Researcher: The target is a bacterial response regulator, and the binder is a nanobody; residues are numbered sequentially along each chain shown.
Target sequence: MKKILIAEDDPMLADIYSRKFEIGGFEVILASTGLEAVNKARETKPDVILLDLVLPEIDGFEALKQIREDKNLDKTKIIISSNLSQEDERQRAEDLGANGFITKANFTPQEMIEKVQEALLDN
Starting binder sequence: QVQLQESGGGLVQAGGSLRLSCAASGRTFSDYIMGWFRQAPGKEREFVTAISTLGSATNYADSVKGRFTISRDNAKNTAYLQMNSLKPEDTAVYYCAGTRSVDYKRTSVIDYWGQGTQVTVSS
Structures and outcomes alike are computed expectations from a prediction model, not measurements, and real binding may differ. The starting design is the first running best. Round one makes two substitutions in it: Ser52Asn in CDR2 and Val102Leu in CDR3. What is predicted?

Modeller: Predicted binding is improved, so both substitutions are carried forward. The binder's Ser52 only touches the target's Met12; Asn52 also reaches Ile16 and hydrogen-bonds to Asp15. At 102, Val packs against the target's Tyr17, Lys104 and Pro109, while the longer Leu keeps those and adds Leu13, Thr108 and Met112. The extra greasy contact probably helps, but the two changes arrive together, so neither can be credited alone.

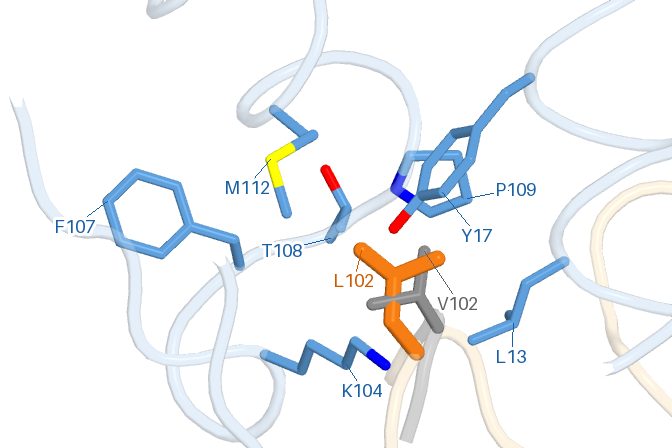
Val102Leu in the binder, with the old side chain gray, the new one orange and the target's Leu13, Tyr17, Lys104, Phe107, Thr108, Pro109 and Met112 blue. Here and below, any dashes link polar atoms that lie close in one sampled model; the discussion ignores those that don't recur across predictions.

Researcher: Next is a single substitution in CDR2 of that new running best, Asn59Asp. It is nearly the same size but carries a negative charge. How does it fare?

Modeller: Predicted binding is sharply reduced, and the running best stays as it was. Asn59 hydrogen-bonds to the target's Asp10. With Asp59 the model no longer settles on a trustworthy placement, so there are no new contacts to read. A likely reason is charge: an acid now faces the target's own acid, where a neutral amide was tolerated.

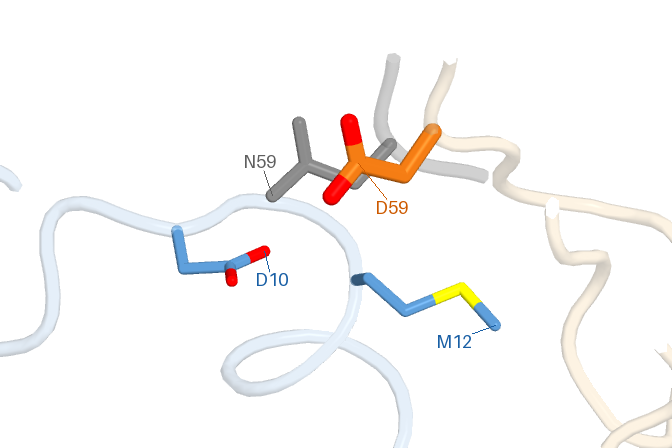
Asn59Asp in the binder, beside the target's Asp10 and Met12.

Researcher: Staying in CDR2, the round after that tries Ala50Gln. What does a longer, polar side chain do there?

Modeller: It leaves predicted binding much reduced, so Ala50 is kept. Ala50 makes only slight contact with the target's Met12, and the Gln50 variant has no dependable predicted pose. Presumably a bulky polar group suits this small site beside a greasy methionine poorly.

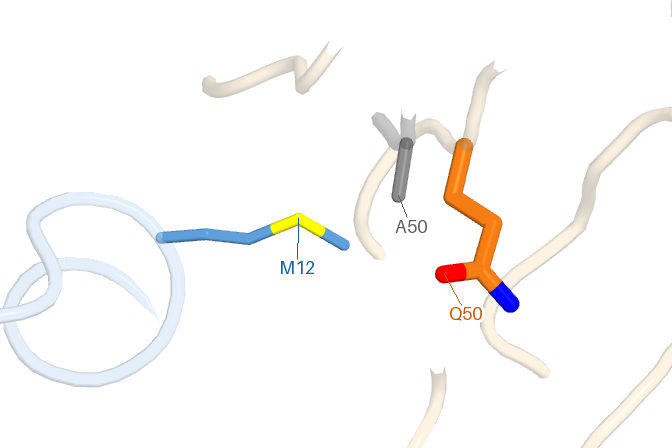
Ala50Gln in the binder, near the target's Met12.

Researcher: Now a pair in CDR3, again on the running best: Leu102Ile with Asp103Pro. Where does that land?

Modeller: Far below the running best in predicted binding; neither substitution is kept. Leu102 has the broad greasy contact described earlier, and its neighbour Asp103 packs on the target's Asn83, Lys104 and Ala105. The model finds no reliable arrangement for the double variant. Proline is rigid and removes a negative charge near Lys104, which may hurt, but this pair cannot show which substitution does the damage.

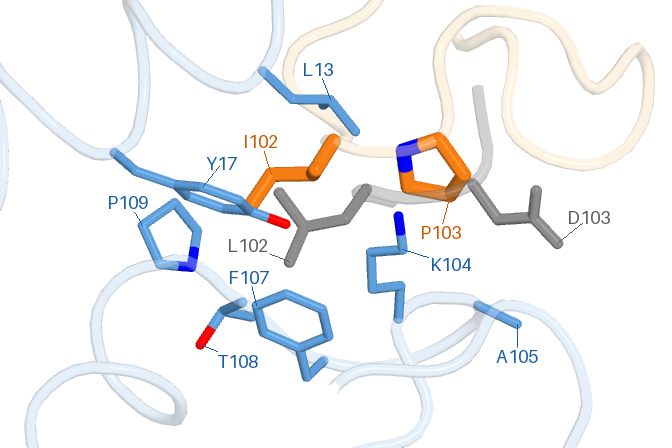
Leu102Ile and Asp103Pro in the binder, with the target's Leu13, Tyr17, Lys104, Ala105, Phe107, Thr108 and Pro109.

Researcher: The following round changes one CDR3 residue, Tyr104Pro. Is the tyrosine needed?

Modeller: The prediction says so: binding is expected to be much weaker with Pro104, and Tyr104 remains. Tyr104 hydrogen-bonds to the target's Asp10 and packs against Asp10, Met12 and Leu13. Proline has neither the hydroxyl nor the aromatic ring, which probably explains why the predicted pose falls apart.

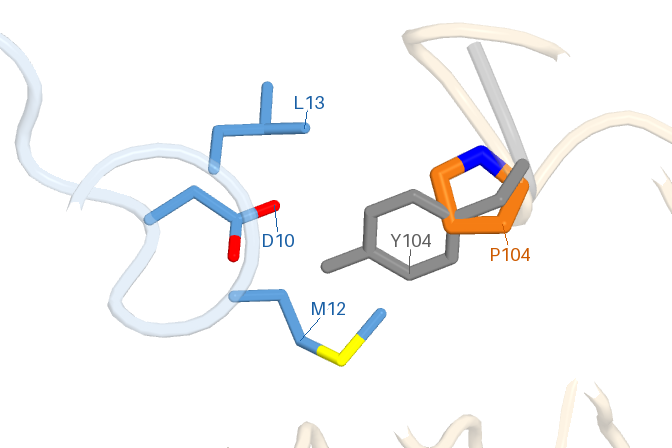
Tyr104Pro in the binder, laid onto the earlier design's pose, near the target's Asp10, Met12 and Leu13.

Researcher: At the start of the same loop, Arg100Tyr swaps a charged chain for an aromatic one. Does that pay?

Modeller: No, predicted binding is reduced, though less severely than in the last few rounds, and Arg100 stays. Arg100 merely grazes the target's Thr108 and Pro109, whereas Tyr100 packs properly on Thr108. Local contact grows while the prediction worsens, so the contacts do not explain this result.

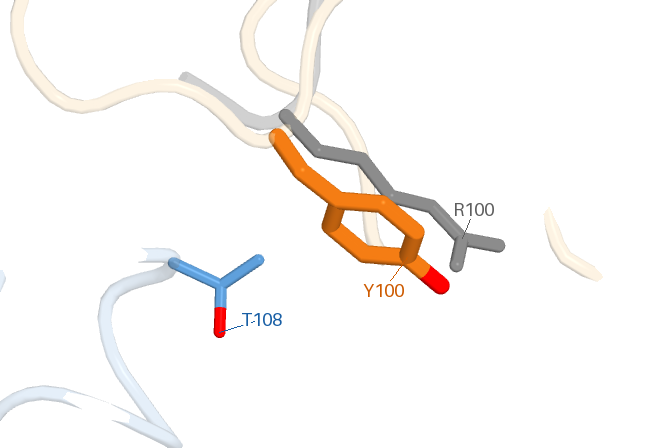
Arg100Tyr in the binder, beside the target's Thr108.

Researcher: One residue along, Ser101Phe puts an aromatic ring in place of a tiny polar side chain. What happens?

Modeller: Predicted binding is improved, and Phe101 joins the running best. Ser101 has only marginal contact with the target's Lys104, Ala105 and Phe107. Phe101 packs on Asn106, Phe107 and Thr108. The neighbours gain too: the backbone of Leu102 now hydrogen-bonds with the backbones of Lys104 and Phe107, and that of Asp103 with the backbone of Lys104. A large aromatic side chain near the target's own Phe107 is a plausible source of the gain.

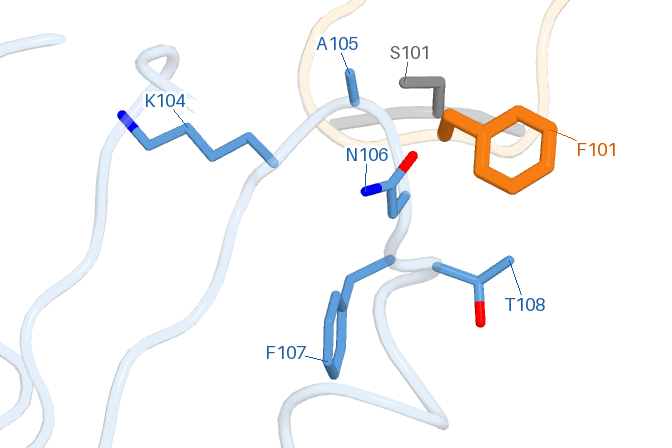
Ser101Phe in the binder, with the target's Lys104, Ala105, Asn106, Phe107 and Thr108.

Researcher: With Phe101 in place, the next substitution is Leu102Phe. Can position 102 also take an aromatic?

Modeller: Apparently not; predicted binding drops steeply and Leu102 is retained. In the running best it packs on the target's Leu13, Tyr17, Lys104, Phe107, Thr108, Pro109 and Met112, as well as making its backbone hydrogen bonds. The Phe102 variant gets no pose the model trusts. The ring is perhaps too large for a site that leucine already fills.

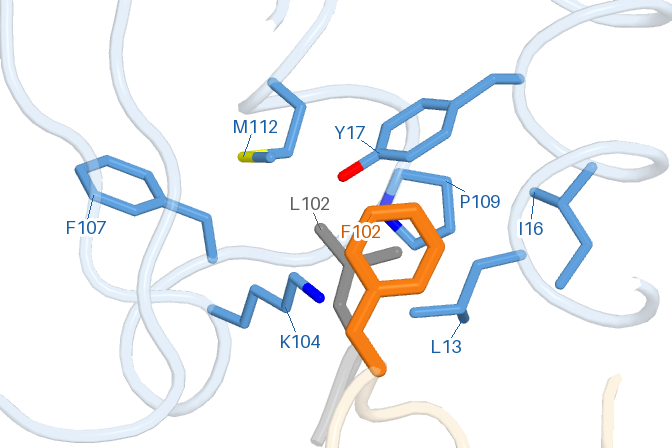
Leu102Phe in the binder, with the target's Leu13, Ile16, Tyr17, Lys104, Phe107, Pro109 and Met112.

Researcher: Another pair follows: Ile51Ala in CDR2 and Tyr104Phe in CDR3. The second removes little more than a hydroxyl. How does the pair do?

Modeller: Predicted binding is greatly reduced, and both original residues stay. Ile51 hardly meets the target, touching Met12 at most, while Tyr104 has its hydrogen bond to Asp10 and its packing. Phe104 cannot make that side-chain hydrogen bond, which may matter. Still, Ile51Ala comes with it, so the loss cannot be pinned on the missing hydroxyl.

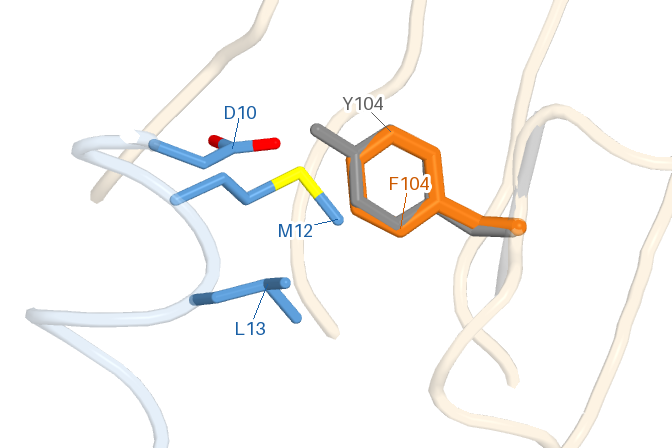
Tyr104Phe in the binder, with the target's Asp10, Met12 and Leu13.

Researcher: Then Tyr104His, alone, offers a smaller ring that is still polar. Is that enough?

Modeller: It isn't, by this prediction: binding is again expected to fall a long way, so Tyr104 holds its place. The contacts at stake are the same ones, to the target's Asp10, Met12 and Leu13, and no convincing pose emerges with His104. Histidine is aromatic and polar but smaller than tyrosine, so size may be what it lacks.

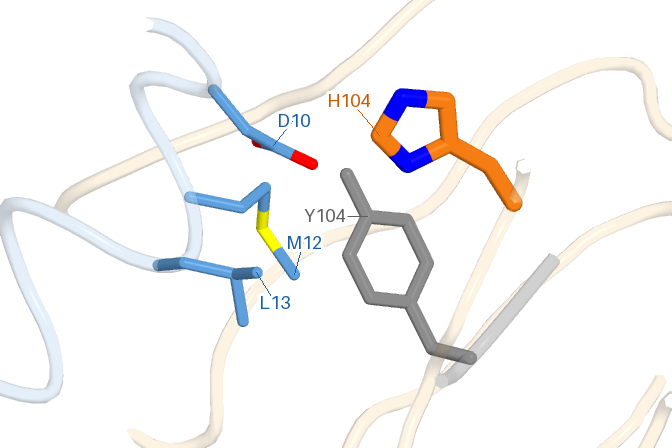
Tyr104His in the binder, laid onto the earlier design's pose, near the target's Asp10, Met12 and Leu13.

Researcher: The round after pairs Leu102Met with Asp103Trp. One is a modest change, the other a drastic one. The outcome?

Modeller: Predicted binding is strongly reduced; the running best is unchanged. The model cannot place this variant with confidence. Asp103Trp replaces a small acid near the target's Lys104 with a large neutral ring, a plausible problem, but methionine's share at 102 remains unknown.

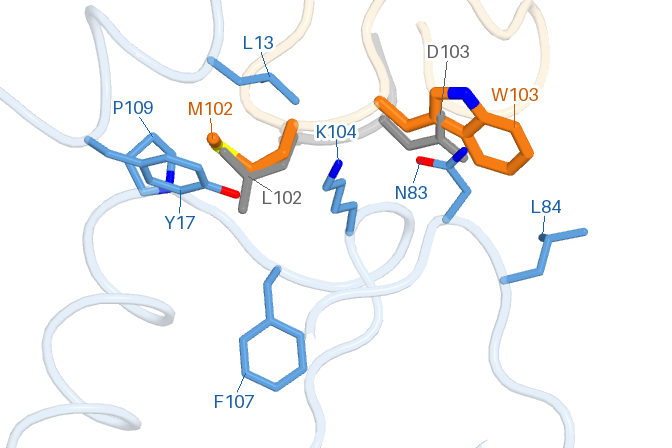
Leu102Met and Asp103Trp in the binder, with the target's Leu13, Tyr17, Asn83, Leu84, Lys104, Phe107 and Pro109.

Researcher: Asp103Asn on its own is a gentler test, keeping the size and dropping the charge. What comes of it?

Modeller: Even so, predicted binding is sharply reduced, and Asp103 stays. This time there are contacts to compare. Asn103 still packs on the target's Asn83, Lys104 and Ala105, and its side chain gains a hydrogen bond to the backbone of Asn83. What goes is the backbone hydrogen bond with Lys104. Losing a negative charge beside that lysine probably matters too, since the packing survives.

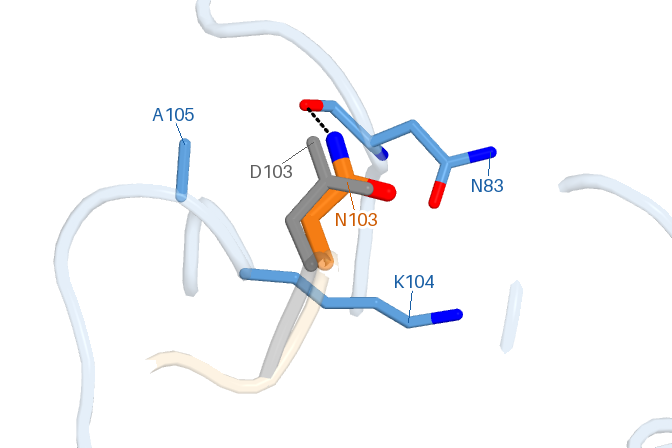
Asp103Asn in the binder, beside the target's Asn83, Lys104 and Ala105.

Researcher: Back in CDR2, Asn52Thr revisits a position changed in the first round. Does it move the prediction?

Modeller: Yes, predicted binding is improved, and Thr52 is carried forward. Asn52 packs on the target's Met12 and Ile16 and hydrogen-bonds to Asp15; Thr52 keeps the packing but gives up that bond. Elsewhere, the binder's Ile33 loses its contacts with Met12 and Ile16, while Asn59 gains packing on Pro11 and Met12. Threonine's methyl may suit the greasy surroundings better, yet the mixed contact changes only partly account for the gain.

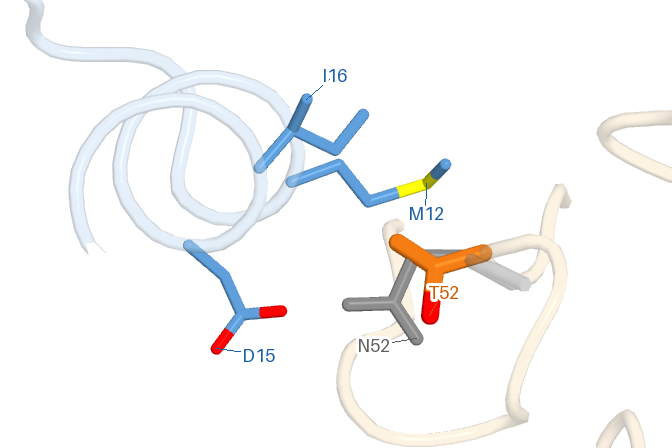
Asn52Thr in the binder, with the target's Met12, Asp15 and Ile16.

Researcher: On that updated running best, Ser56Ala in CDR2 is combined with Tyr104Val in CDR3. What is expected?

Modeller: Much weaker predicted binding, so neither is adopted. Ser56 hydrogen-bonds to the target's Asp15 and Arg19, and Tyr104 to Asp10. Alanine and valine side chains can form no hydrogen bonds, a likely handicap, and the pose is no longer dependable. How the loss divides between the two is unclear.

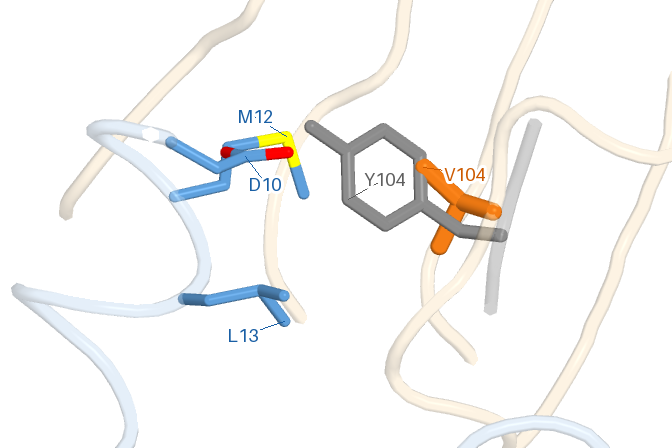
Tyr104Val in the binder, laid onto the earlier design's pose, near the target's Asp10, Met12 and Leu13.

Researcher: Leu102Phe returns on the new background, this time with Arg106Lys. Does the company change anything?

Modeller: Predicted binding is still far lower, and the running best stands. Phe102 now has a readable pose: it gains the target's Ile16 but loses packing on Phe107 and Thr108, and its backbone hydrogen bond with Lys104 disappears. Asp103 also loses its packing on Asn83 and its own backbone bond with Lys104. Arg106 packs on Leu84, while Lys106 finds no lasting partner. Phe102 also fails alone in the earlier round, so its bulk is a reasonable suspect; the effect of Arg106Lys is not isolated.

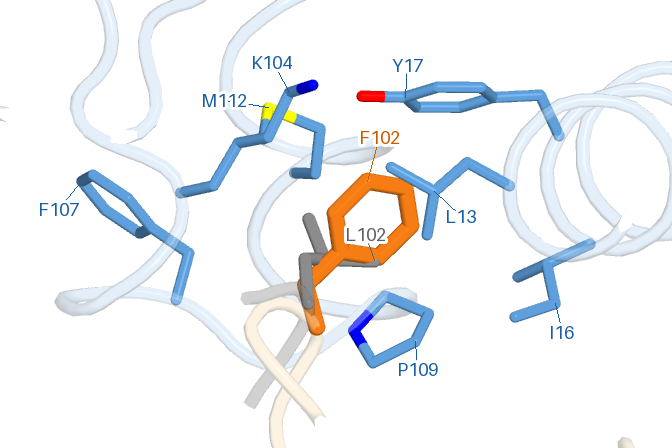
Leu102Phe in the binder, with the target's Leu13, Ile16, Tyr17, Lys104, Phe107, Pro109 and Met112.

Researcher: And Leu102Val, which puts the original residue back at 102 in the current design?

Modeller: Predicted binding is reduced, though not as drastically as with Phe102, and Leu102 is kept. Val102 holds on to the target's Lys104, Thr108 and Pro109 but loses Leu13, Tyr17, Phe107 and Met112. The backbone hydrogen bonds to Lys104 from both 102 and 103 vanish. Arg106 gains a hydrogen bond to the backbone of Asn83, which evidently does not compensate. Valine is probably just too short.

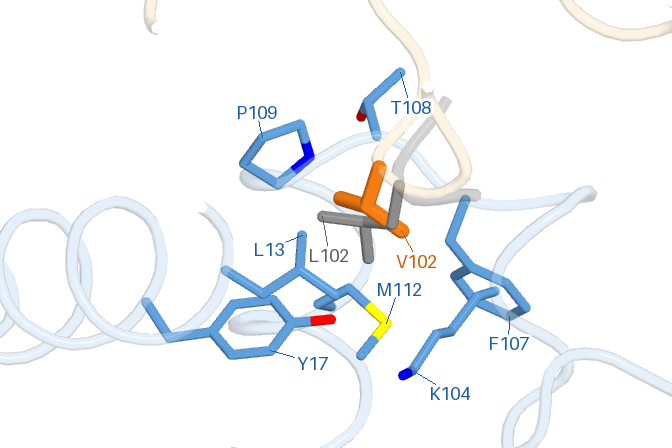
Leu102Val in the binder, with the target's Leu13, Tyr17, Lys104, Phe107, Thr108, Pro109 and Met112.

Researcher: Which design stands at the end?

Modeller: The one carrying Ser52Thr, Ser101Phe and Val102Leu relative to the start. Its predicted binding is far better than the starting design's, and its modelled interface is confident.
Final binder sequence: QVQLQESGGGLVQAGGSLRLSCAASGRTFSDYIMGWFRQAPGKEREFVTAITTLGSATNYADSVKGRFTISRDNAKNTAYLQMNSLKPEDTAVYYCAGTRFLDYKRTSVIDYWGQGTQVTVSS

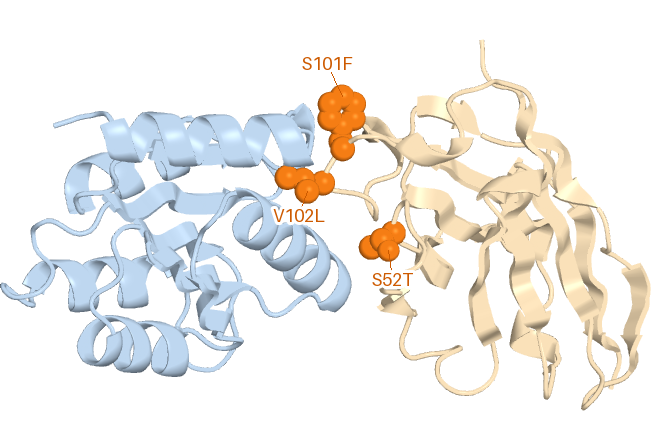
The whole final complex, target pale blue and binder pale orange, with the side chains that differ from the start shown as orange spheres.

Researcher: So what does this target want from a binder?

Modeller: The predictions favor a CDR3 that carries most of the interface. Position 102 wants leucine, reaching the target's Leu13, Tyr17, Pro109 and Met112: valine falls short and phenylalanine fares much worse, while isoleucine and methionine are tried only alongside changes at 103. Position 101 favors a large aromatic near Phe107. Position 103 wants aspartate by Lys104, as even asparagine costs a great deal. Position 104 wants tyrosine, with both its ring and its hydroxyl near Asp10, Met12 and Leu13; proline and histidine each fail alone, phenylalanine and valine only in pairs.

In CDR2, the predictions favor a small side chain at 52 that packs on Met12 and Ile16, with threonine ahead of asparagine, and alanine rather than glutamine at 50. Position 59 should stay neutral, away from a clash of charges with Asp10. Ser56 and Arg106 look useful from their contacts, but neither is tested alone. Above all, avoid extra acid near Asp10, loss of the acid near Lys104, and the assumption that more contact means better binding: Arg100Tyr gains contact and is still predicted to be worse.